# Nanobody substitutions against pyrroline-5-carboxylate reductase

The target was pyrroline-5-carboxylate reductase from Bacilli.

Target sequence: MKKILFIGAGSMAEALIQGWIKQKVFSPQEIYVTNRSDKERLHFLQETYGIHCMFDQAIYRQADLIILAMKPKDAIAAMRELKPKITPQSAILSILAGIGIGTITELLGSRPVARVMPNTSATIGMSASGIAFNNEVSTAQRILFLQLLEAVGSVIEVDEDQLHAVTALSGSGPAYIYYLMEAFERVGTEVGLSKDTVRLLMTQTLAGTAEMLKQSEEEPDVLRKKVTSPGGTTEAGIQALEQYQFNEAIEACIKEAEARSRSLANG

Starting nanobody, numbered sequentially along the chain: QVQLVESGGGLVRTGGSLRLSCAASGSTLSDYLVKWYRQAPGLQREWIATILVDGSTWYASSVEGRFTGSRENEETVYLYLNNLEPEDTAVYYCEVRDVLERRDYWGQGTQVTVSS

Co-folded model of the target and the binder:
């Protein structure tokens, strides 16, 4: 695998490029990037990472791996334009939301396809990604794709249909967490701390508890109980969350996000 | 569990050559991306080569053109060190990551010493 072609140059494409170069998976000289019209963006990527942004059309036929990273709304038109430029042998890695493997093979022809749902933390090398493969992906290619996504965070292989759940959880998860942090900052200032103090305290608490979950073999309910003394402040807070239907809100949140993901993929 | 063993190090004169080997006890390396690192005394570990599952390779600029990685069989990955210089003196390690188990495997290292 010697030539990597990105179709699209957004922040997720940049996150992949940065992670692959940093983790020594690919040389910058093996990476080619194009987009529809934003020359300043391509120039920035070339200067920053040393990748190719102005290249001969022959590269399309030479690409061993093509990354579909355009905006989903542009995907159909871009794939129709791409089809006559590429060989049948190139493999596809798609980060397109809502565009299924079946659509990709319909438009680009039968070939190895991996479909990935990363999240925005990929930009700092901390993605939580789900990946699905079609039956043309070889064992060697599967291992390579898993390594490629691990370069920007954690990756879990799932069935393609399960990517809707991945989208609802880790895809949208950053937004749910930011929304939670907005509430902490608002209420924290009401109880007498500055906004900056609340942000520092709660950001560190979030990072620390995430690391505790990663290192512990204990279930989250056990970890929660260990910091909850009878009659204490934590118990009072948890009881308030339960009284205000926190668990039901989370259930509705995830189920609605998954349903929307399915709806958008169908039509 | 995978246990990696590097071998092939030794003492060589400037301009000489060595072949390093990376092998897994009781397993193969055919399904793993293999990286080579080296660590000179008092310095941080330096990446020097990556050998992809399909046999494709790429190298740090300090060794490009002189070092060649290869997969010649399913059990062993090689690193050919040519035109060695005193600055190449280091302990050489191979590293494999199992992305499914999320585990890094490192060998014990093999010493390469290049005399003037």
């Amino acid at each position: 695998m010697k030539k990597i072609l990105f179709i699209g140059a957004g922040s997720m494409a940049e996150a992949l490029i940065q992670g692959w170069i940093k983790q020594k998976v690919f040389s910058p000289q093996e990476i080619y990037v194009t987009n529809r019209s934003d020359k300043e963006r391509l120039h920035f990527l070339q200067e920053t990472y040393g990748i190719h942004c102005m290249f001969d059309q022959a590269i399309y036929r030479q690409a061993d791996l093509i990354i579909l990273a355009m905006k989903p709304k542009d995907a159909i038109a871009a794939m129709r334009e791409l089809k006559p430029k590429i060989t049948p042998q190139s493999a596809i890695l798609s980060i397109l939301a809502g565009i299924g493997i079946g659509t990709i093979t319909e438009l680009l022809g039968s070939r190895p396809v991996a479909r990935v749902m990363p999240n925005t933390s990929a930009t700092i090398g901390m993605s939580a990604s789900g990946i699905a493969f079609n039956n043309e992906v070889s064992t060697a290619q599967r291992i390579l794709f898993l390594q490629l996504l691990e370069a920007v965070g954690s990756v879990i292989e799932v069935d393609e249909d399960q990517l809707h759940a991945v989208t609802a959880l880790s895809g949208s998860g950053p937004a749910y967490i930011y929304y939670l942090m907005e509430a902490f900052e608002r209420v924290g200032t009401e109880v007498g701390l500055s906004k900056d103090t609340v942000r520092l305290l709660m950001t560190q608490t979030l990072a620390g508890t995430a690391e505790m979950l990663k290192q512990s073999e204990e279930e989250p309910d056990v970890l929660r109980k260990k910091v909850t003394s009878p009659g204490g402040t934590t118990e009072a807070g948890i009881q308030a969350l339960e009284q205000y239907q926190f668990n039901e809100a989370i259930e509705a949140c995830i189920k609605e996000a998954e349903a929307r993901s399915r709806s958008l993929a169908n039509g | 569990q995978v246990q990696l063993v590097e071998s092939g190090g030794g003492l060589v004169r400037t301009g000489g050559s060595l072949r390093l080997s990376c092998a897994a006890s009781g397993s193969t390396l055919s399904d793993y991306l293999v990286k080579w690192y080296r660590q000179a005394p008092g310095l941080q570990r330096e990446w020097i080569a990556t050998i992809l599952v399909d046999g494709s390779t790429w190298y740090a600029s300090s060794v490009e053109g002189r070092f060649t990685g290869s997969r010649e069989n399913e059990e062993t990955v090689y690193l050919y060190l040519n035109n060695l210089e005193p600055e190449d003196t280091a302990v050489y390690y191979c590293e494999v990551r199992d992305v499914l188990e999320r585990r890094d495997y490192w060998g014990q290292g093999t010493q390469v010493t290049v005399s003037s």

All structures and binding effects described here are computed predictions, and none was measured.

## Round 1: T50->W and S56->F

Two CDR2 substitutions, T50->W and S56->F, made the modelled interaction weaker. In the starting binder, T50 had hydrogen-bonded to the backbone of target K24, and S56 to that of target M1. Both hydroxyl groups were now gone, and the variant could not be placed reliably on the target. The rings may have been too bulky to sit so near the target's backbone, though their effects were not separated. The starting sequence remained the working design.

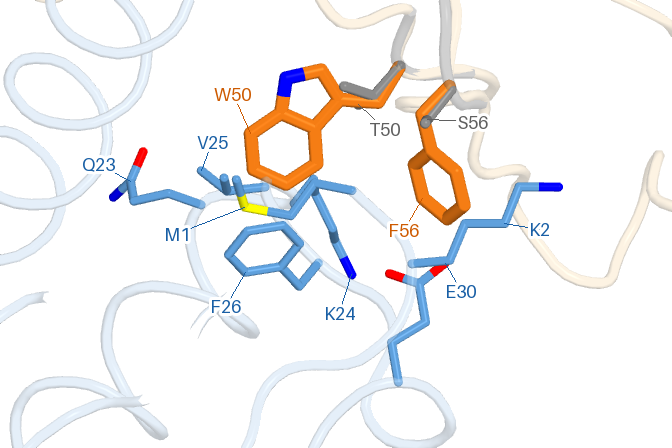
T50->W and S56->F overlaid on the earlier pose, with old side chains gray, new ones orange and target residues, including M1, K24 and V25, blue. The close-ups each come from a single predicted structure, whose polar contacts are dashed; the description keeps to bonds found in a majority of the models.

## Round 2: Y32->N

With Y32->N in CDR1, the modelled interaction got stronger. The tyrosine had made no consistent contact with the target, and the asparagine only grazed target Q147. A small amide is a reasonable neighbour for glutamine, but so light a contact did not fully explain the gain. N32 entered the working design.

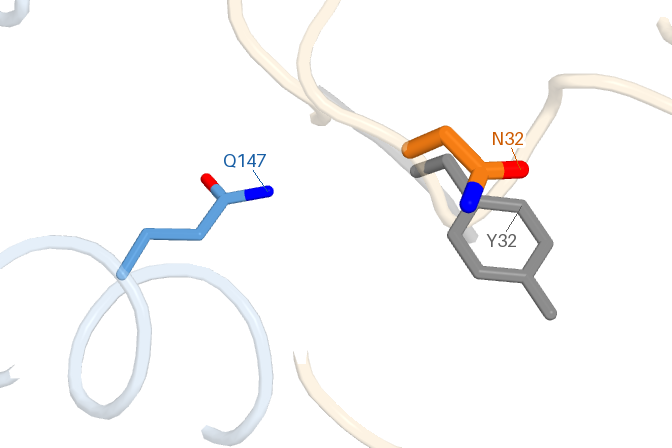
Y32->N beside target Q147.

## Round 3: D31->Y and R102->K

Pairing D31->Y in CDR1 with R102->K in CDR3 strengthened the modelled interaction. Binder D31 had rested against target I143 alone, whereas the tyrosine lay across T139, A140 and I143 of the same helix. Binder R102 had hydrogen-bonded to the backbone of target V155, while the lysine only brushed V155 and E150. Binder W58 also lost its hydrogen bond to the backbone of target K24.

An aromatic ring probably suited the largely nonpolar helical patch better than a carboxylate, although neither substitution was tested alone. Both were carried forward.

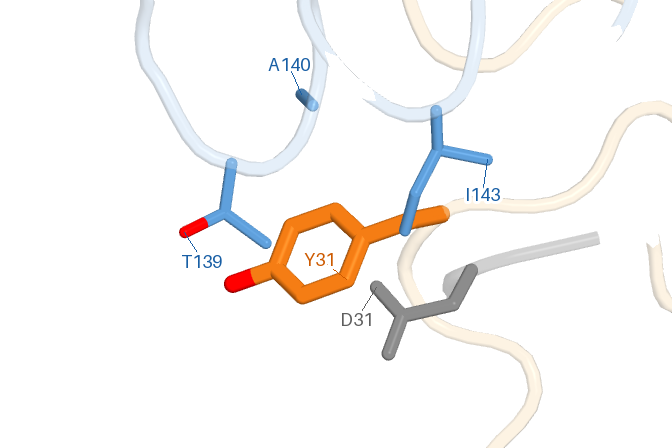
D31->Y with target T139, A140 and I143.

## Round 4: L52->S and D104->T

After L52->S in CDR2 and D104->T in CDR3, the modelled interaction became much stronger. The leucine had leaned on target F26, while the serine just reached target V25. Binder position 104 had no persistent contact before or after.

Elsewhere, the backbone of binder Y31 gained a hydrogen bond to target Q147, and binder L33 shifted from target Q147 to V25. Binder S56 lost its bond to target M1, and binder W58 its packing against target V25. The smaller residue at 52 may have let the loops settle differently, but a contribution from T104 could not be excluded. Both joined the working design.

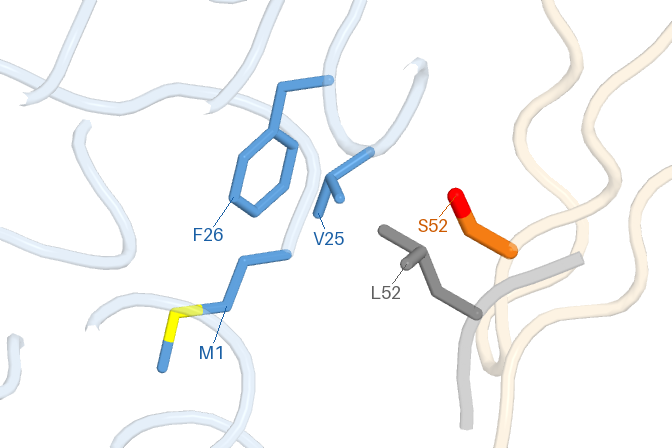
L52->S near target M1, V25 and F26.

## Round 5: D54->N and L100->T

D54->N in CDR2, together with L100->T in CDR3, left the modelled interaction much weaker. The asparagine kept the hydrogen bond to the backbone of target M1 and added packing there, but carried no charge. Binder L100 had sat against target I143, whereas the shorter, more polar threonine only skimmed R142, I143 and L146. A hydrogen bond from binder N32 to target Q147, by now present in the working design, disappeared too. Lost charge, poorer hydrophobic contact or both could have been responsible, and neither substitution was kept.

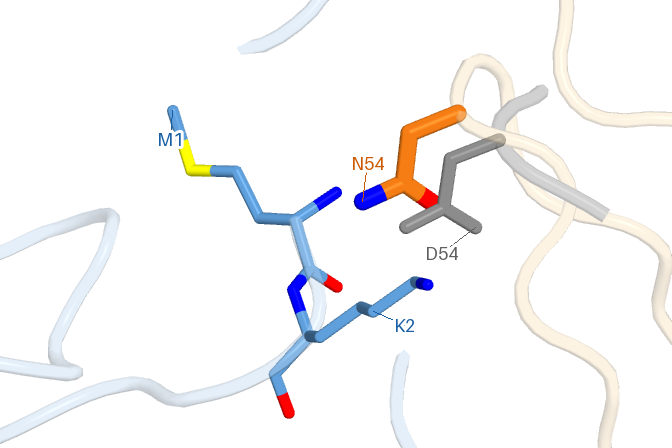
D54->N with target M1 and K2.

## Round 6: L33->Y and S52->R

The variant carrying L33->Y in CDR1 and S52->R in CDR2 had a far weaker modelled interaction. Both new side chains nevertheless added contacts. The tyrosine reached target Q147 as well as V25, and the arginine hydrogen-bonded to the backbone of target V25, lay against F26 and formed a salt bridge with E30. Binder D54 also gained a salt bridge with target K2.

However, binder Y31 and N32 both lost their hydrogen bonds to target Q147. This suggested that the added bulk disturbed CDR1 at a cost the new contacts could not repay. The working design was unchanged.

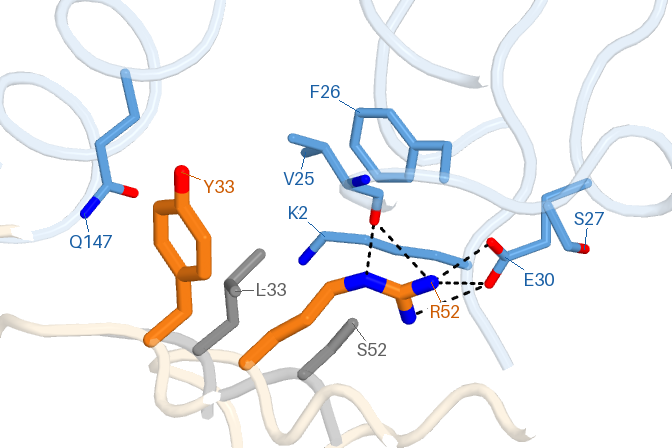
L33->Y and S52->R among target K2, V25, F26, E30 and Q147.

## Round 7: N32->L and S56->T

N32->L in CDR1 and S56->T in CDR2 sharply weakened the modelled interaction. A leucine side chain cannot hydrogen-bond, and it retained only a glancing contact with target Q147. The bond from the backbone of binder Y31 to that glutamine went as well. Binder S56 had lightly touched target K2 and E30, and the threonine brushed only E30. The lost hydrogen bonds seemed the likelier cause, though the pairing left this unproven. Both substitutions were dropped.

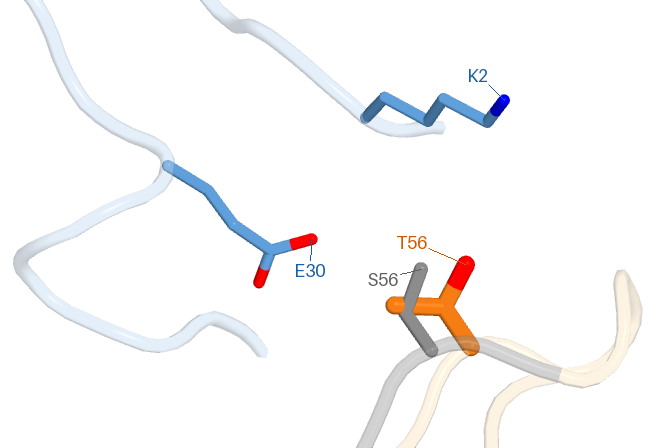
S56->T beside target K2 and E30.

## Round 8: K35->R and R97->Y

With K35->R in CDR1 and R97->Y in CDR3, the modelled interaction was much weaker. The new arginine preserved the hydrogen bond to the backbone of target Q23, but not the lysine's packing against target K24. At binder position 97, tyrosine replaced a salt bridge to target E150 with a hydrogen bond and packing. Binder K102 picked up a salt bridge to E150, apparently without making up for these changes. The working design kept K35 and R97.

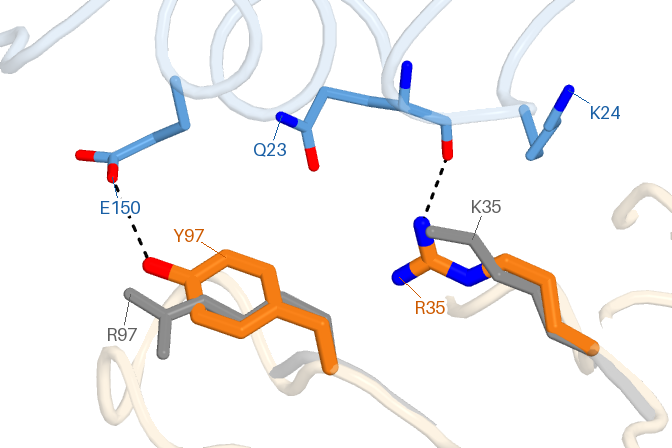
K35->R and R97->Y with target Q23, K24 and E150.

## Round 9: R97->K

On its own, R97->K in CDR3 greatly weakened the modelled interaction. The lysine hydrogen-bonded to target Q23 instead of pairing with target E150, and binder K102 again took over that salt bridge. Positive charge alone was therefore not enough at position 97. Taken with the tyrosine variant, this suggested that arginine's reach and its flat, charged guanidinium group suited the glutamate. R97 stayed.

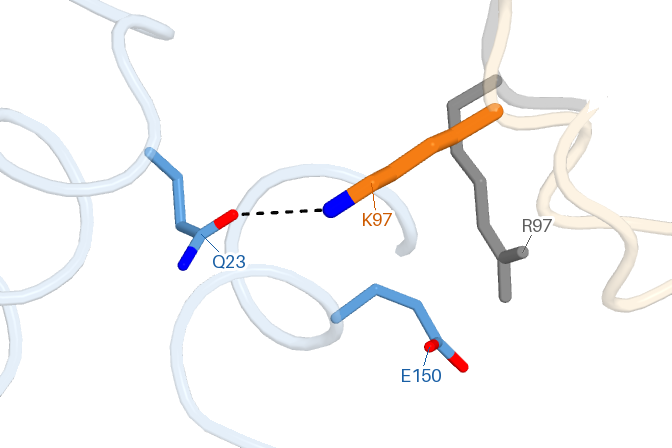
R97->K with target Q23 and E150.

## Round 10: Y31->W and N32->D

The adjacent CDR1 substitutions Y31->W and N32->D produced a far weaker modelled interaction. Tryptophan found no stable contact, giving up the tyrosine's packing on target T139, A140 and I143 and its backbone hydrogen bond to Q147. The aspartate lay against target I143 instead of bonding to Q147, and binder V99 also gained contact with I143. The larger ring may not have fitted, and a carboxylate lacks asparagine's hydrogen-bond donor, so either could have unsettled the loop. Neither was retained.

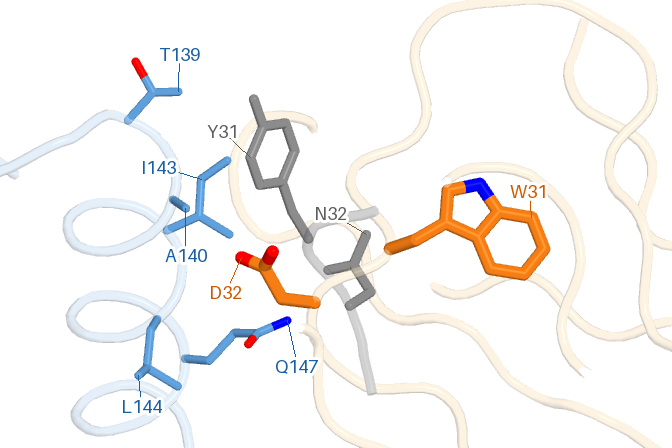
Y31->W and N32->D near target T139, A140, I143 and Q147.

## Round 11: S52->E and V99->N

When S52->E in CDR2 was combined with V99->N in CDR3, the modelled interaction got much weaker. No dependable bound arrangement emerged, so only the old contacts offered clues. Binder S52 had scarcely met target V25, while binder V99 had nestled against target L146, Q147 and E150. A polar amide may have matched that helical surface poorly, or the glutamate may have been too large for position 52. The pair was set aside.

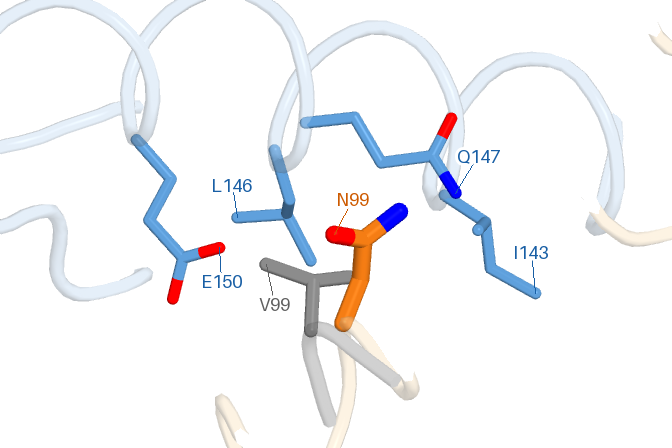
V99->N superimposed on the earlier pose, with target I143, L146, Q147 and E150.

## Round 12: T50->Y

The single CDR2 substitution T50->Y made the modelled interaction much weaker. Threonine's hydrogen bond to the backbone of target K24 gave way to packing across K24, V25 and F26, with hydrogen bonds to the V25 backbone and to E30. Binder D54, S56 and V99 gained contacts with target K2, M1 and I143, respectively.

Yet binder Y31 and N32 lost their bonds to target Q147. As in round 6, a large side chain appeared to gain local contacts at the expense of the fit of CDR1. T50 was kept.

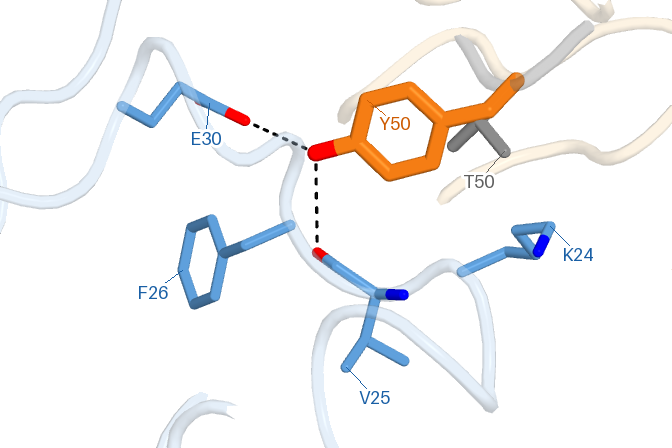
T50->Y with target K24, V25, F26 and E30.

## Round 13: T50->E

T50->E in CDR2 weakened the modelled interaction by a wide margin. The hydroxyl that had served the backbone of target K24 was removed, and the variant's position on the target was too uncertain to assign contacts. Tryptophan, tyrosine and glutamate are all larger than threonine, so the results were consistent with a site that needed a small polar residue. The working design stood.

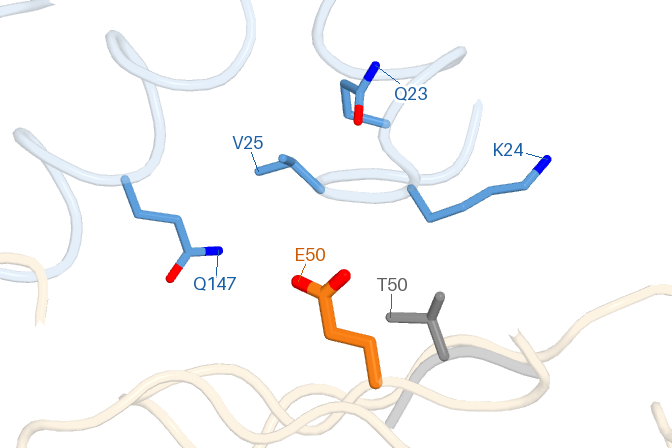
T50->E near target Q23, K24, V25 and Q147.

## Round 14: D54->H

Following D54->H in CDR2, the modelled interaction was far weaker. Histidine rested against target M1 without the aspartate's hydrogen bond to its backbone. Binder Y31 and N32 also lost their bonds to target Q147, and binder V99 its contact with target E150. Since the asparagine variant had kept the M1 bond and still fared poorly, a compact negative group near the target's N-terminus and K2 may have mattered. The histidine was not adopted.

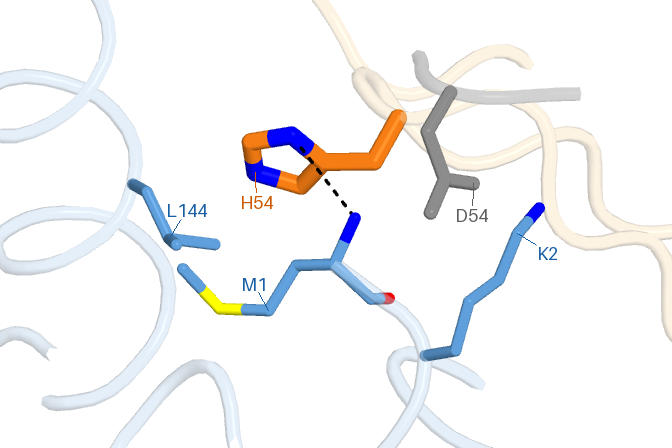
D54->H with target M1, K2 and L144.

## Round 15: D54->Q and W58->L

Together, D54->Q and W58->L in CDR2 gave a much weaker modelled interaction. Glutamine lost the bond to target M1 and made no lasting contact in its place. Binder W58 had covered target I21, K24, F26, S27 and P28, while the smaller leucine no longer reached I21 or P28. Binder N32 lost its bond to target Q147, and binder K35 its packing against target K24. Each substitution plausibly contributed, and both were discarded.

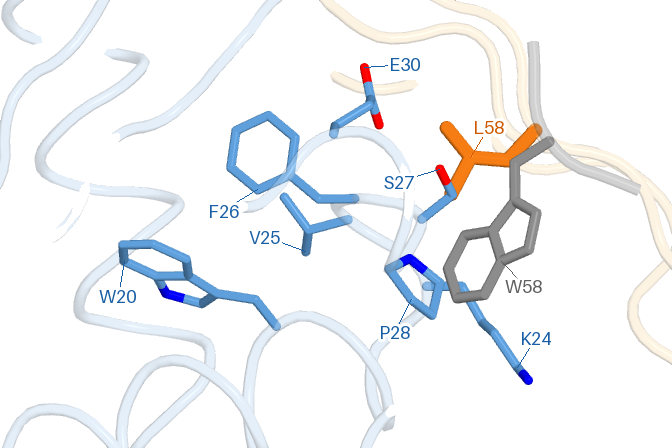
W58->L beside target K24, F26, S27 and P28.

## Round 16: W58->Y

W58->Y alone, in CDR2, left the modelled interaction much weaker. Tyrosine still met target F26 and S27, but exchanged I21, K24 and P28 for V25 and E30. The hydrogen bonds from binder Y31 and N32 to target Q147 were lost again. Alongside the leucine variant, this suggested that the target loop needed the full breadth of the indole ring. W58 was retained.

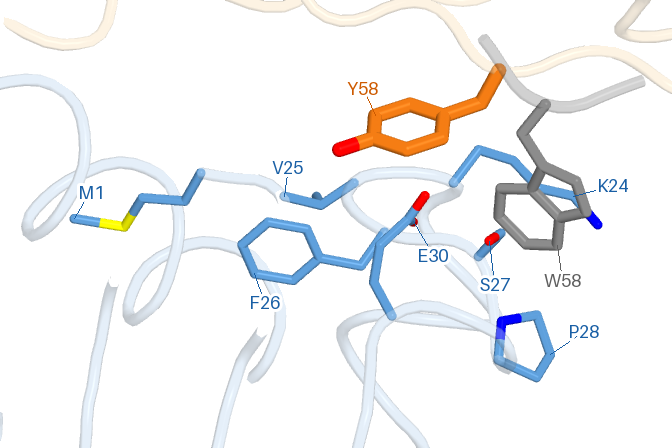
W58->Y with target K24, V25, F26, S27, P28 and E30.

## The final design

The best design was the one from round 4, carrying D31->Y, Y32->N, L52->S, R102->K and D104->T. Its modelled interaction was much stronger than that of the starting nanobody, and its interface was predicted with confidence.

Final sequence: QVQLVESGGGLVRTGGSLRLSCAASGSTLSYNLVKWYRQAPGLQREWIATISVDGSTWYASSVEGRFTGSRENEETVYLYLNNLEPEDTAVYYCEVRDVLEKRTYWGQGTQVTVSS

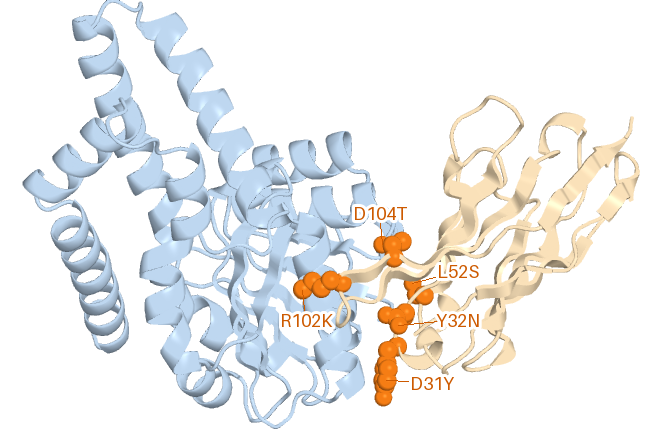
The whole final complex, with the target pale blue, the binder pale orange and the side chains that differ from the start as orange spheres.

## What the predictions favored

Along the target helix spanning T139 to E150, the predictions favored nonpolar packing around well-placed polar groups. Binder Y31 covered target T139, A140 and I143, while its backbone and the amide of binder N32 hydrogen-bonded to target Q147. One or both of those bonds vanished in many variants with weaker modelled interactions. The aliphatic binder residues V99 and L100 lay against the same helix, and arginine at 97 was the preferred partner for target E150. Nearby, binder K102 bonded to the backbone of target V155 in the final model.

Around the target's N-terminus and its K24 to S27 loop, the predictions favored a binder with small polar residues at 50 and 52, aspartate at 54 and tryptophan at 58. Binder K35, T50 and D54 bonded to the target backbone at Q23, K24 and M1, respectively, supported by binder L33 against target V25 and framework W47 against target K24. The preferences at binder positions 32, 50, 54, 58 and 97 were backed by single substitutions, while the others were less certain.

The predictions disfavored larger residues at binder positions 50 and 52, loss of the charge at 54, smaller residues at 58, polar replacements at 99 and 100, and even lysine at 97. Extra local contacts did not strengthen the modelled interaction when they came at the cost of the hydrogen bonds to target Q147.